# Editing an antibody against a YegP family protein

The target is a YegP family protein from Bacteroidota: MVFELKQSDKNDEFYFTLKDADGKALIFSEGYKQKASALNGIESVKNNTAAARFELKTSESGSFFFNIIATNGQVVGRSSMFETEAGRESALEALKASVADAITAEI

The starting antibody Fv, with each chain numbered sequentially: VH: QVQLQQSGGGLVQPGGSMKIFCAASGFDFSKKGMDWVRQSPEKGLEWVAEIEPGSPNPETYYAESVKGRFTITRDDSKSRMSLQMNSLRAEDTGIYYCSGLFGSIYYWGQGTTVTVSS VL: DIQLTQTPLSLPVSLGDQASISCRSSQSLIEGITTNLLHWYLQKPGQSPKLLIYKASKRASGVPDRFSGSGSGTDFTLKISSVEAEDLGVYFCSQTLKYMTFGGGTKLEIK

Computed backbone of the complex, before any changes:
């Protein structure tokens, strides 16, 4: 797994995306005004995943996803959409197994 | 103190050519994308073209209505964007604005009128 | 690509009325999780568009508190709590997620 960190050319904010081993996006971030804040957000994703702070959700269209939440209730990461609850559960387990060792690549 | 100062424009006959300019100050122009937007009574506000940062071959993008006739360029040493407009048509008549992103906000120039009429 | 539909096209008001303008996008305007790249402008006759609200809900510098923006994803609203004479003109929504596109405008005018 790899976190990709970039500065948006649409609003000047920093975003990270966690990619799985196949290069598919798994976790999306909010925008951060400063790069250092985005790096802290990456650590928050790792810490709150280790603490099992997840919010399991279903979209209006019936797709399944999850949020990673901080202790103050803020969403620090949101998963991709899954067609099944089983797909979401498999992605959640893969995240829990591997995110701690994910490196950060700046793009 | 971001400012976009436009120049050029005026009256031109159908089939003619014209070049308009946008000079930027108050930010690092060389690191920012820039856009042209035009306004007419018939179509309202209409995006025309975009140029990204990157020397010497910045990426450029055009609305379908102007592709092949208009060329957007930038000169980072002068902090200036230009739009070369060829094969002008009556429907190209309007007020042309430049726009650029700084600090999450798009800033706009004052507008330059282009009139294509015989 | 991204279409913005504003309603109403014309909004006649009396001074002091509340006004509400809607903008609907053909696609979600969110970058990341929460950043809505939807903006509101006021254009007065003979002037360039002036930014009022950026990122759906943030007031630009110098914009009075009577202006507020709300909405997320595809549905957005600009509200004016008490219309003043200086608020008259044409309001545009704009998106910057994929190039730039604009709503057709809403003319705020006196009844």
């Amino acid at each position: 797994m790899v976190f990709e960190l970039k500065q948006s050319d649409k609003n000047d904010e920093f975003y990270f995306t966690l990619k799985d081993a196949d290069g598919k996006a798994l976790i999306f971030s909010e925008g951060y005004k400063q790069k250092a804040s985005a790096l802290n957000g990456i650590e928050s994703v790792k810490n709150n995943t280790a603490a099992a702070r997840f919010e399991l959700k279903t979209s209006e269209s019936g797709s399944f996803f999850f949020n990673i939440i901080a202790t103050n209730g803020q969403v620090v990461g949101r998963s991709s959409m899954f067609e099944t609850e089983a797909g979401r559960e498999s992605a959640l387990e893969a995240l829990k197994a591997s995110v701690a060792d994910a490196i950060t690549a700046e793009i | 103190q971001v400012q976009l100062q436009q120049s050029g424009g005026g009256l031109v006959q159908p089939g003619g050519s014209m070049k308009i300019f946008c000079a930027a100050s108050g930010f690092d122009f060389s690191k920012k994308g820039m856009d042209w937007v035009r306004q007419s009574p018939e179509k309202g506000l209409e995006w025309v073209a975009e140029i990204e940062p990157g020397s010497p071959n910045p990426e450029t993008y055009y609305a379908e209505s102007v592709k092949g006739r208009f060329t957007i360029t930038r000169d980072d040493s002068k902090s200036r964007m230009s739009l070369q407009m060829n094969s002008l048509r009556a429907e190209d008549t309007g007020i042309y604005y430049c726009s650029g992103l700084f600090g999450s906000i798009y800033y706009w120039g004052q507008g330059t009128t282009v009139t294509v009429s015989s | 690509d991204i279409q913005l539909t504003q309603t109403p096209l014309s909004l006649p008001v009396s001074l002091g009325d509340q006004a509400s303008i809607s903008c609907r996008s053909s696609q979600s305007l969110i970058e990341g999780i929460t950043t809505n790249l939807l903006h509101w402008y006021l254009q007065k006759p003979g002037q360039s568009p002036k930014l009022l609200i950026y990122k759906a809900s943030k007031r630009a510098s110098g914009v009075p508190d009577r202006f507020s923006g709300s909405g997320s994803g595809t549905d957005f609203t600009l509200k004016i709590s008490s219309v003043e004479a200086e608020d008259l003109g044409v309001y545009f929504c704009s998106q910057t997620l994929k190039y730039m596109t604009f709503g057709g405008g809403t003319k705020l005018e006196i009844k």

Every structure and every effect on binding described here is predicted, not measured.

## 1. Heavy S104T + light L97G

Predicted affinity for the heavy S104T + light L97G mutant goes down. In the parent sequence, heavy S104 in CDR-H3 hydrogen-bonds to the backbone of target N11, while light L97 in CDR-L3 rests against target K10. The mutant has no reliable bound structure. Threonine's extra methyl may crowd the hydrogen bond, or glycine may leave K10 unsupported.

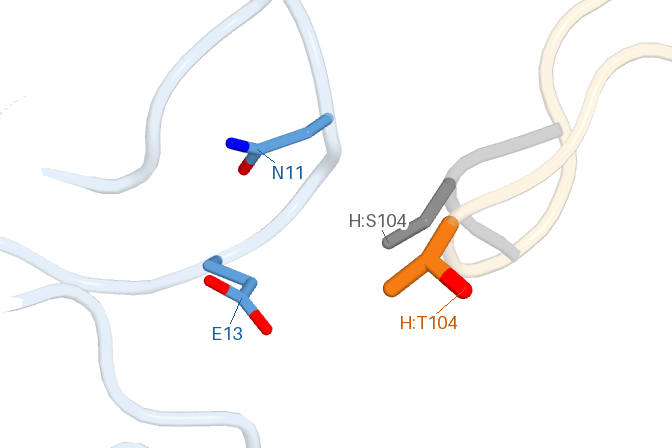
Heavy S104T beside target N11 and E13, with the old side chain gray, the new one orange and the target blue. Only one of the repeated predictions is pictured each time, with dashes for its possible hydrogen bonds; the text goes by what most predictions agree on, which may be fewer bonds.

## 2. Light E31Y + T96W

Light E31Y + T96W gives a looser predicted binder than the parent sequence. Light E31 in CDR-L1 hydrogen-bonds to target S8 and N11 and lies against K10 and Y15, whereas light T96 only grazes K10. Two bulky aromatics probably fit this polar spot poorly, though the mutant's placement is too uncertain to show it.

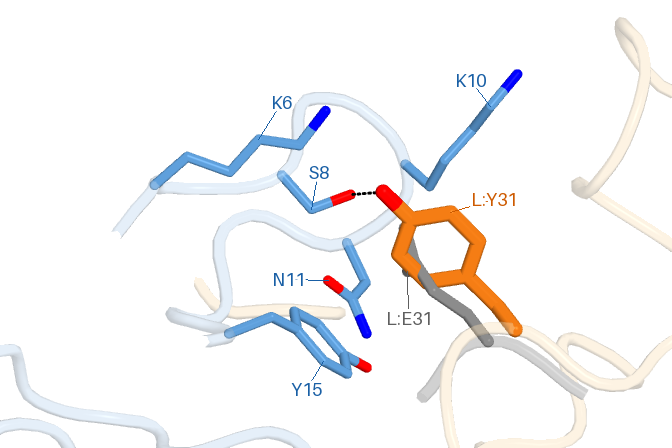
Light E31Y with target K6, S8, K10, N11 and Y15.

## 3. Heavy L101V + light G32S

The heavy L101V + light G32S mutant loses predicted affinity. Heavy L101 in CDR-H3 covers target K10, N11 and D12, and light G32 skims Y15 and S29. Valine shortens the reach of one position, while serine restricts the backbone at the other. Without a dependable model of the complex, either could be responsible.

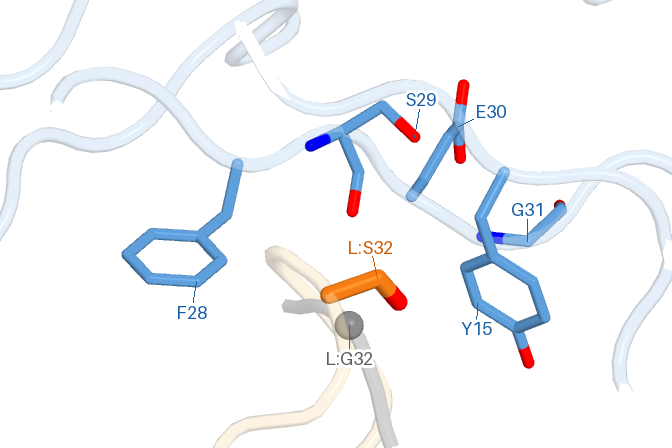
Light G32S near target Y15, F28, S29, E30 and G31.

## 4. Heavy L101F + Y106L

With heavy L101F + Y106L, the antibody is expected to lose affinity for the target. These CDR-H3 edits put a rigid ring where leucine meets target K10 through D12, and remove a tyrosine at the fringe of D9 and K10. No convincing binding arrangement emerges, so a poorer fit around this target loop is only a guess.

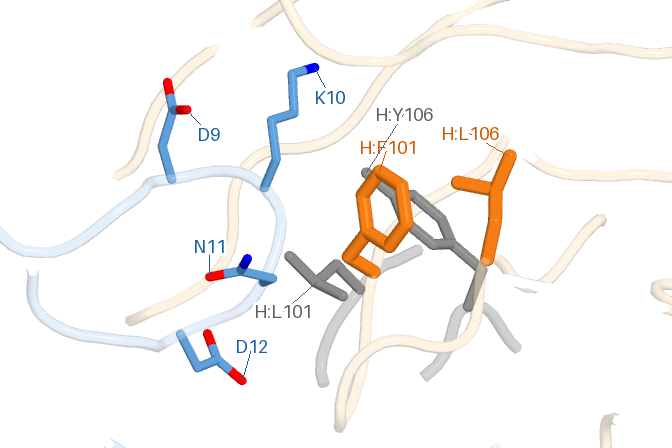
Heavy L101F + Y106L around target D9, K10, N11 and D12.

## 5. Heavy Y106F + light G32N

When heavy Y106F + light G32N are present, the modelled hold on the target loosens. Both original residues make only glancing contact, so the old contacts explain little, and the new ones are uncertain. Tyrosine's hydroxyl may matter. Alternatively, light G32, now replaced in both of its mutants with the same result, may allow a backbone shape that CDR-L1 needs.

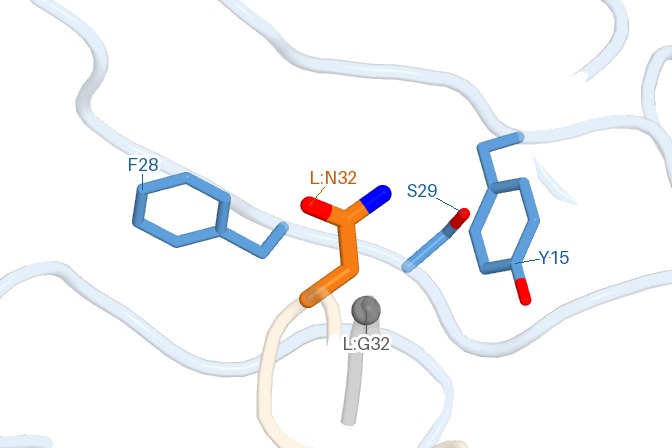
Light G32N beside target Y15, F28 and S29.

## 6. Heavy G103H + light E31Q

Heavy G103H + light E31Q disfavors predicted binding. Heavy G103 hydrogen-bonds to target D12 through its backbone, and histidine adds a ring there. Glutamine keeps the length of light E31 but drops its charge and turns an acceptor into a donor, which could upset the bonds to target S8 and N11. The mutant cannot be placed reliably enough to check.

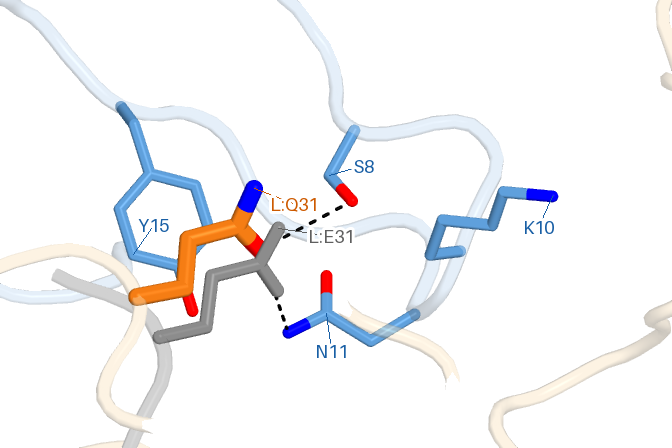
Light E31Q with target S8, K10, N11 and Y15.

## 7. Heavy L101R + S104A

Predicted affinity for heavy L101R + S104A stays about the same. Arginine gives up leucine's contacts with target K10 through D12 and merely brushes D9. Alanine sits against N11 without serine's hydrogen bond, and heavy K32 loses its salt bridge to D12.

The contacts don't explain why these losses cost so little, although a positive charge may suit the acidic surroundings. The parent sequence is retained.

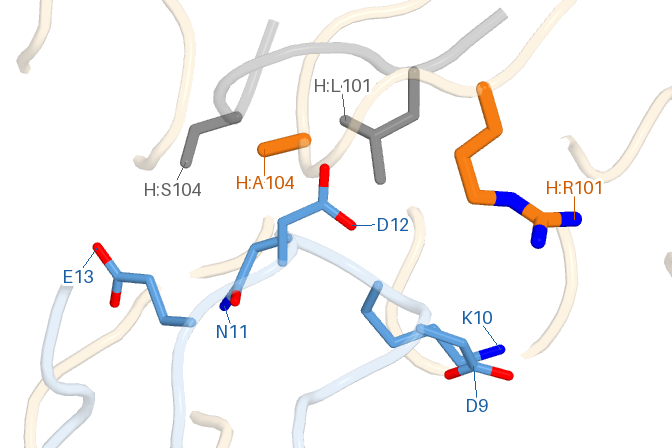
Heavy L101R + S104A alongside target D9, K10, N11, D12 and E13.

## 8. Heavy G103Q + light I33M

Heavy G103Q + light I33M makes a tighter predicted binder than the parent sequence. Heavy Q103 keeps the backbone hydrogen bond to target D12, so glycine is not required there. Light M33 preserves isoleucine's contacts with target F28, S29, E30, G77 and R78, including the backbone pairing with S29, and also reaches V75.

A longer, flexible hydrophobic side chain plausibly fills this patch better, but glutamine may contribute too. Both edits carry forward.

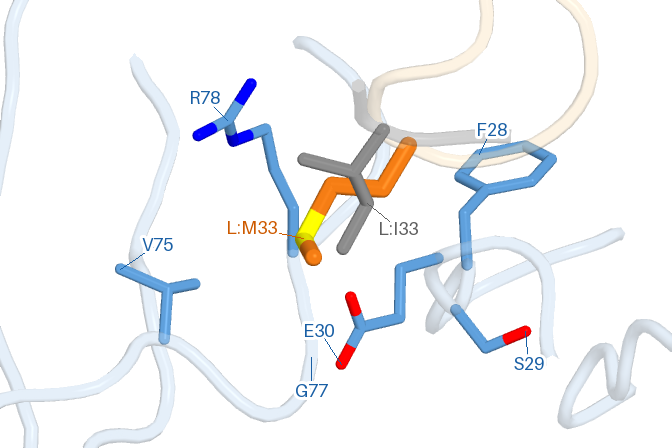
Light I33M among target F28, S29, E30, V75, G77 and R78.

## 9. Heavy F102K + light M33Y

The heavy F102K + light M33Y mutant suffers a large loss of predicted affinity and has no trustworthy bound structure. Tyrosine may be too broad and rigid for the patch around target F28 and V75 that accepts isoleucine and methionine. Heavy F102 hardly reaches target D12, but swapping its ring for a charge could also disturb CDR-H3.

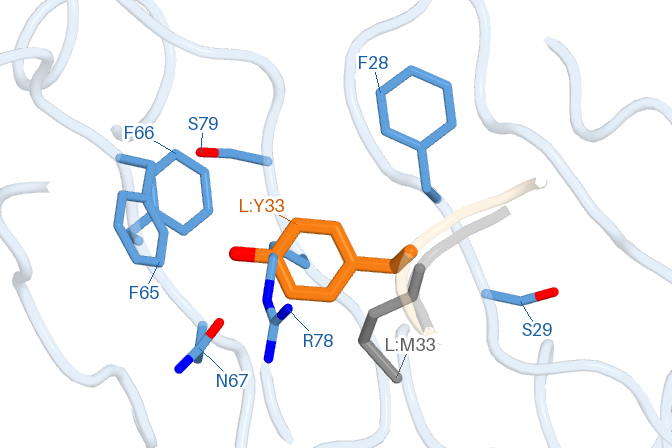
Light M33Y laid onto the parent sequence's pose, with target F28, S29, F65, F66, N67, R78 and S79.

## 10. Heavy G33L + L101V

With heavy G33L + L101V, the antibody is expected to gain affinity. Heavy G33 in CDR-H1 has no consistent contact, but leucine reaches target D9. The smaller V101 narrows its contact to K10. Around them, heavy E50 gains a salt bridge to K10 and heavy Y106 a hydrogen bond to its backbone, while light L37 lets go of N11.

Adding bulk at one position and trimming it at another seems to reseat the target loop. L101V also appears in mutant 3, so its value may depend on its companions, or light G32S may have caused that earlier loss. Both edits join the parent sequence.

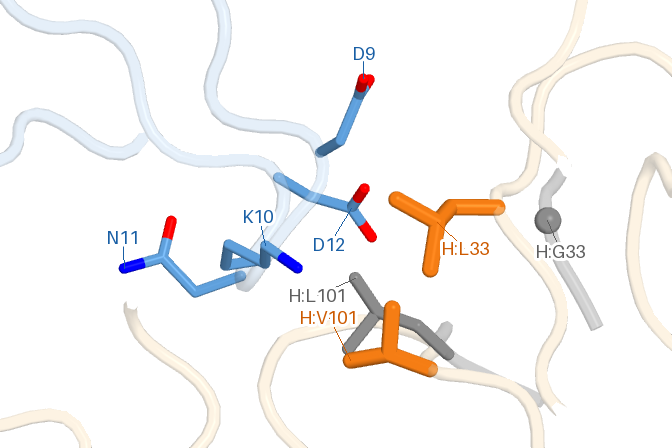
Heavy G33L + L101V around target D9, K10, N11 and D12.

## 11. Heavy F102H + light T35S

Once heavy F102H + light T35S are introduced, the predicted hold on the target loosens sharply. Light T35 both hydrogen-bonds to target Y15 and leans against it. Serine keeps the hydroxyl but lacks the methyl that may position it. Heavy F102 again becomes more polar, so it remains a suspect, and the complex is too uncertain to separate the two.

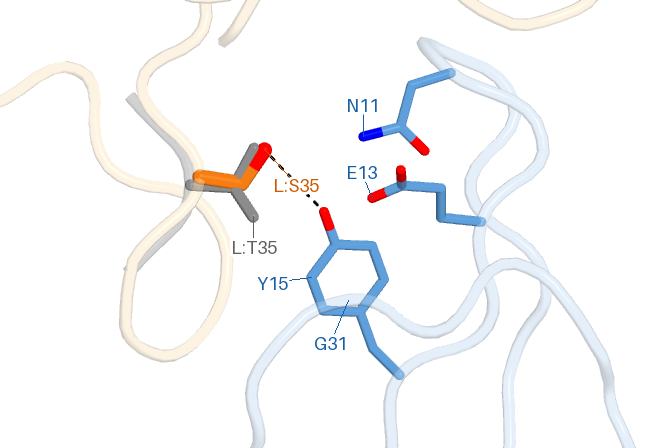
Light T35S near target N11, E13, Y15 and G31.

## 12. Heavy L33I + light E31T

Heavy L33I + light E31T strongly disfavors predicted binding. Heavy I33 still contacts target D9, but light T31 loses the hydrogen bonds to S8 and N11 and only just reaches Y15. Heavy V101 also comes away from K10.

New contacts from heavy S104 and light K55 to target E13, and from light L37 to N11, do not compensate. The likeliest reading is that threonine is too short to do glutamate's job.

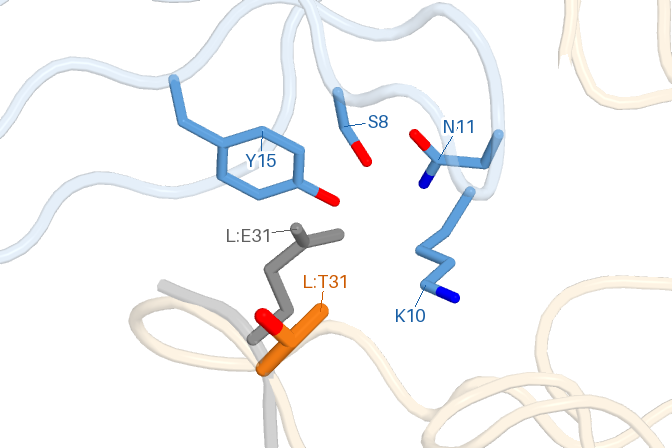
Light E31T with target S8, K10, N11 and Y15.

## 13. Light T34D + L97Y

Predicted affinity for light T34D + L97Y goes up. Light T34 grazes target E30, and aspartate grazes both E30 and R78. At light 97, leucine by now makes only faint contact with K10, as does tyrosine.

These contacts don't account for the gain. Aspartate might benefit from the positive R78, but it forms no salt bridge and also sits near the negative E30. Both edits are kept.

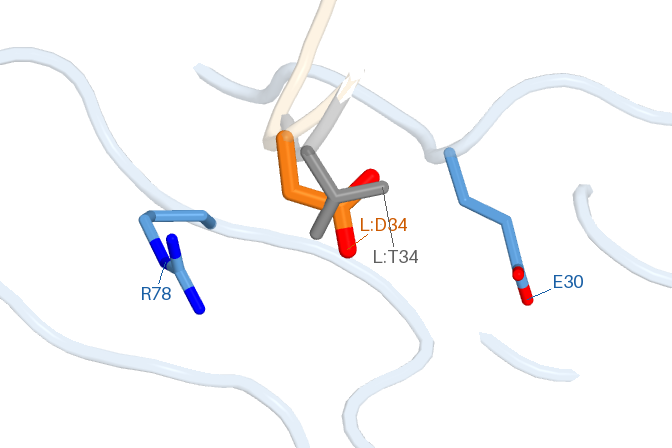
Light T34D beside target E30 and R78.

## 14. Heavy Y106D + light T35L

Heavy Y106D + light T35L produces a much looser predicted binder, with no settled position on the target. Heavy Y106 hydrogen-bonds to the backbone of target K10, which the short aspartate is unlikely to reach. Leucine at light 35 has no hydroxyl to offer Y15. Each edit probably removes a hydrogen bond, and their shares of the loss are unknown.

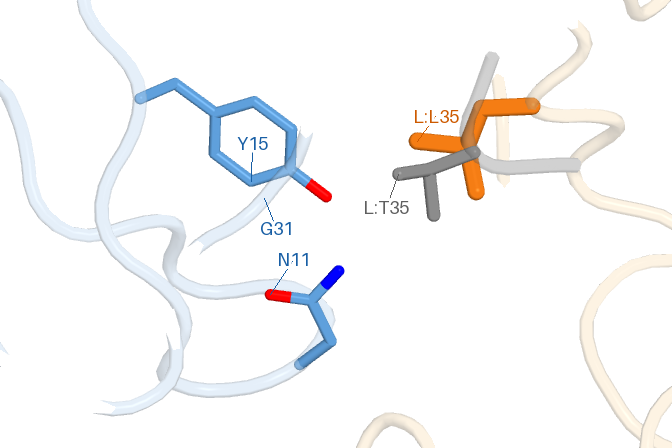
Light T35L laid onto the parent sequence's pose, near target N11, Y15 and G31.

## 15. Light E31D + Y97Q

The light E31D + Y97Q mutant loses a great deal of predicted affinity, and its bound structure is unresolved. Aspartate keeps the charge of light E31 but is one carbon shorter, perhaps too short to bridge target S8 and N11. Glutamine removes a ring at the edge of K10, which could also matter.

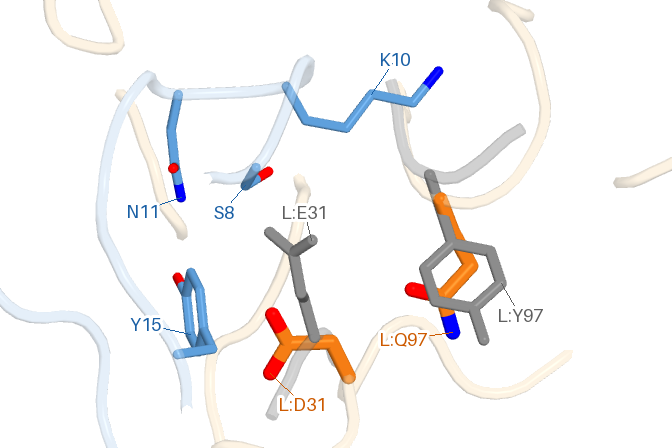
Light E31D + Y97Q laid onto the parent sequence's pose, with target S8, K10, N11 and Y15.

## The resulting design

The best design is mutant 13, carrying heavy G33L + L101V + G103Q and light I33M + T34D + L97Y: VH: QVQLQQSGGGLVQPGGSMKIFCAASGFDFSKKLMDWVRQSPEKGLEWVAEIEPGSPNPETYYAESVKGRFTITRDDSKSRMSLQMNSLRAEDTGIYYCSGVFQSIYYWGQGTTVTVSS VL: DIQLTQTPLSLPVSLGDQASISCRSSQSLIEGMDTNLLHWYLQKPGQSPKLLIYKASKRASGVPDRFSGSGSGTDFTLKISSVEAEDLGVYFCSQTYKYMTFGGGTKLEIK

Its interface is modelled with confidence, and it is predicted to bind far better than the starting antibody.

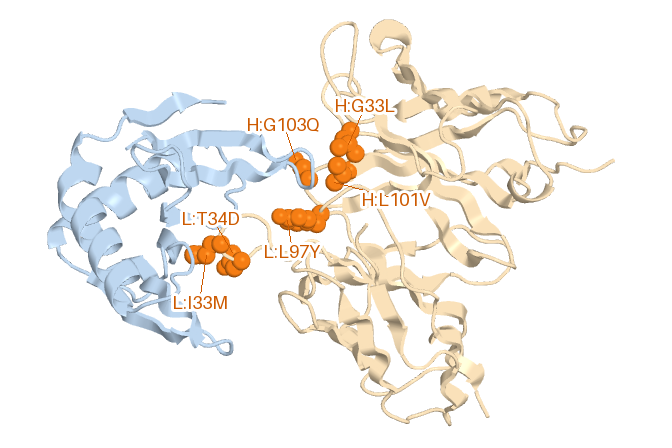
The final complex, with the target pale blue, the antibody pale orange and the side chains changed from the start as orange spheres.

## What this target wants

The predictions favor surrounding the target's S8 to E13 stretch from both chains. Heavy L33 meets D9, while heavy V101 and light L37 flank K10. Heavy Q103, S104 and Y106 and light T96 supply hydrogen bonds, each involving a backbone. Lysines at heavy 32 and light 55 pair with the acidic D12 and E13.

In CDR-L1, they favor glutamate's length and charge at light 31 for target S8 and N11, and threonine's hydroxyl and methyl at light 35 for Y15. Light 33 suits a flexible hydrophobic side chain, such as methionine, across the patch around F28, V75 and R78. Light D34 and Y97 are favored together for unclear reasons.

Because every edit comes paired, the cautions are inferences. The predictions argue against replacing light E31, G32 or T35 or heavy Y106, making heavy F102 polar, or putting tyrosine at light 33, and even conservative swaps deserve care.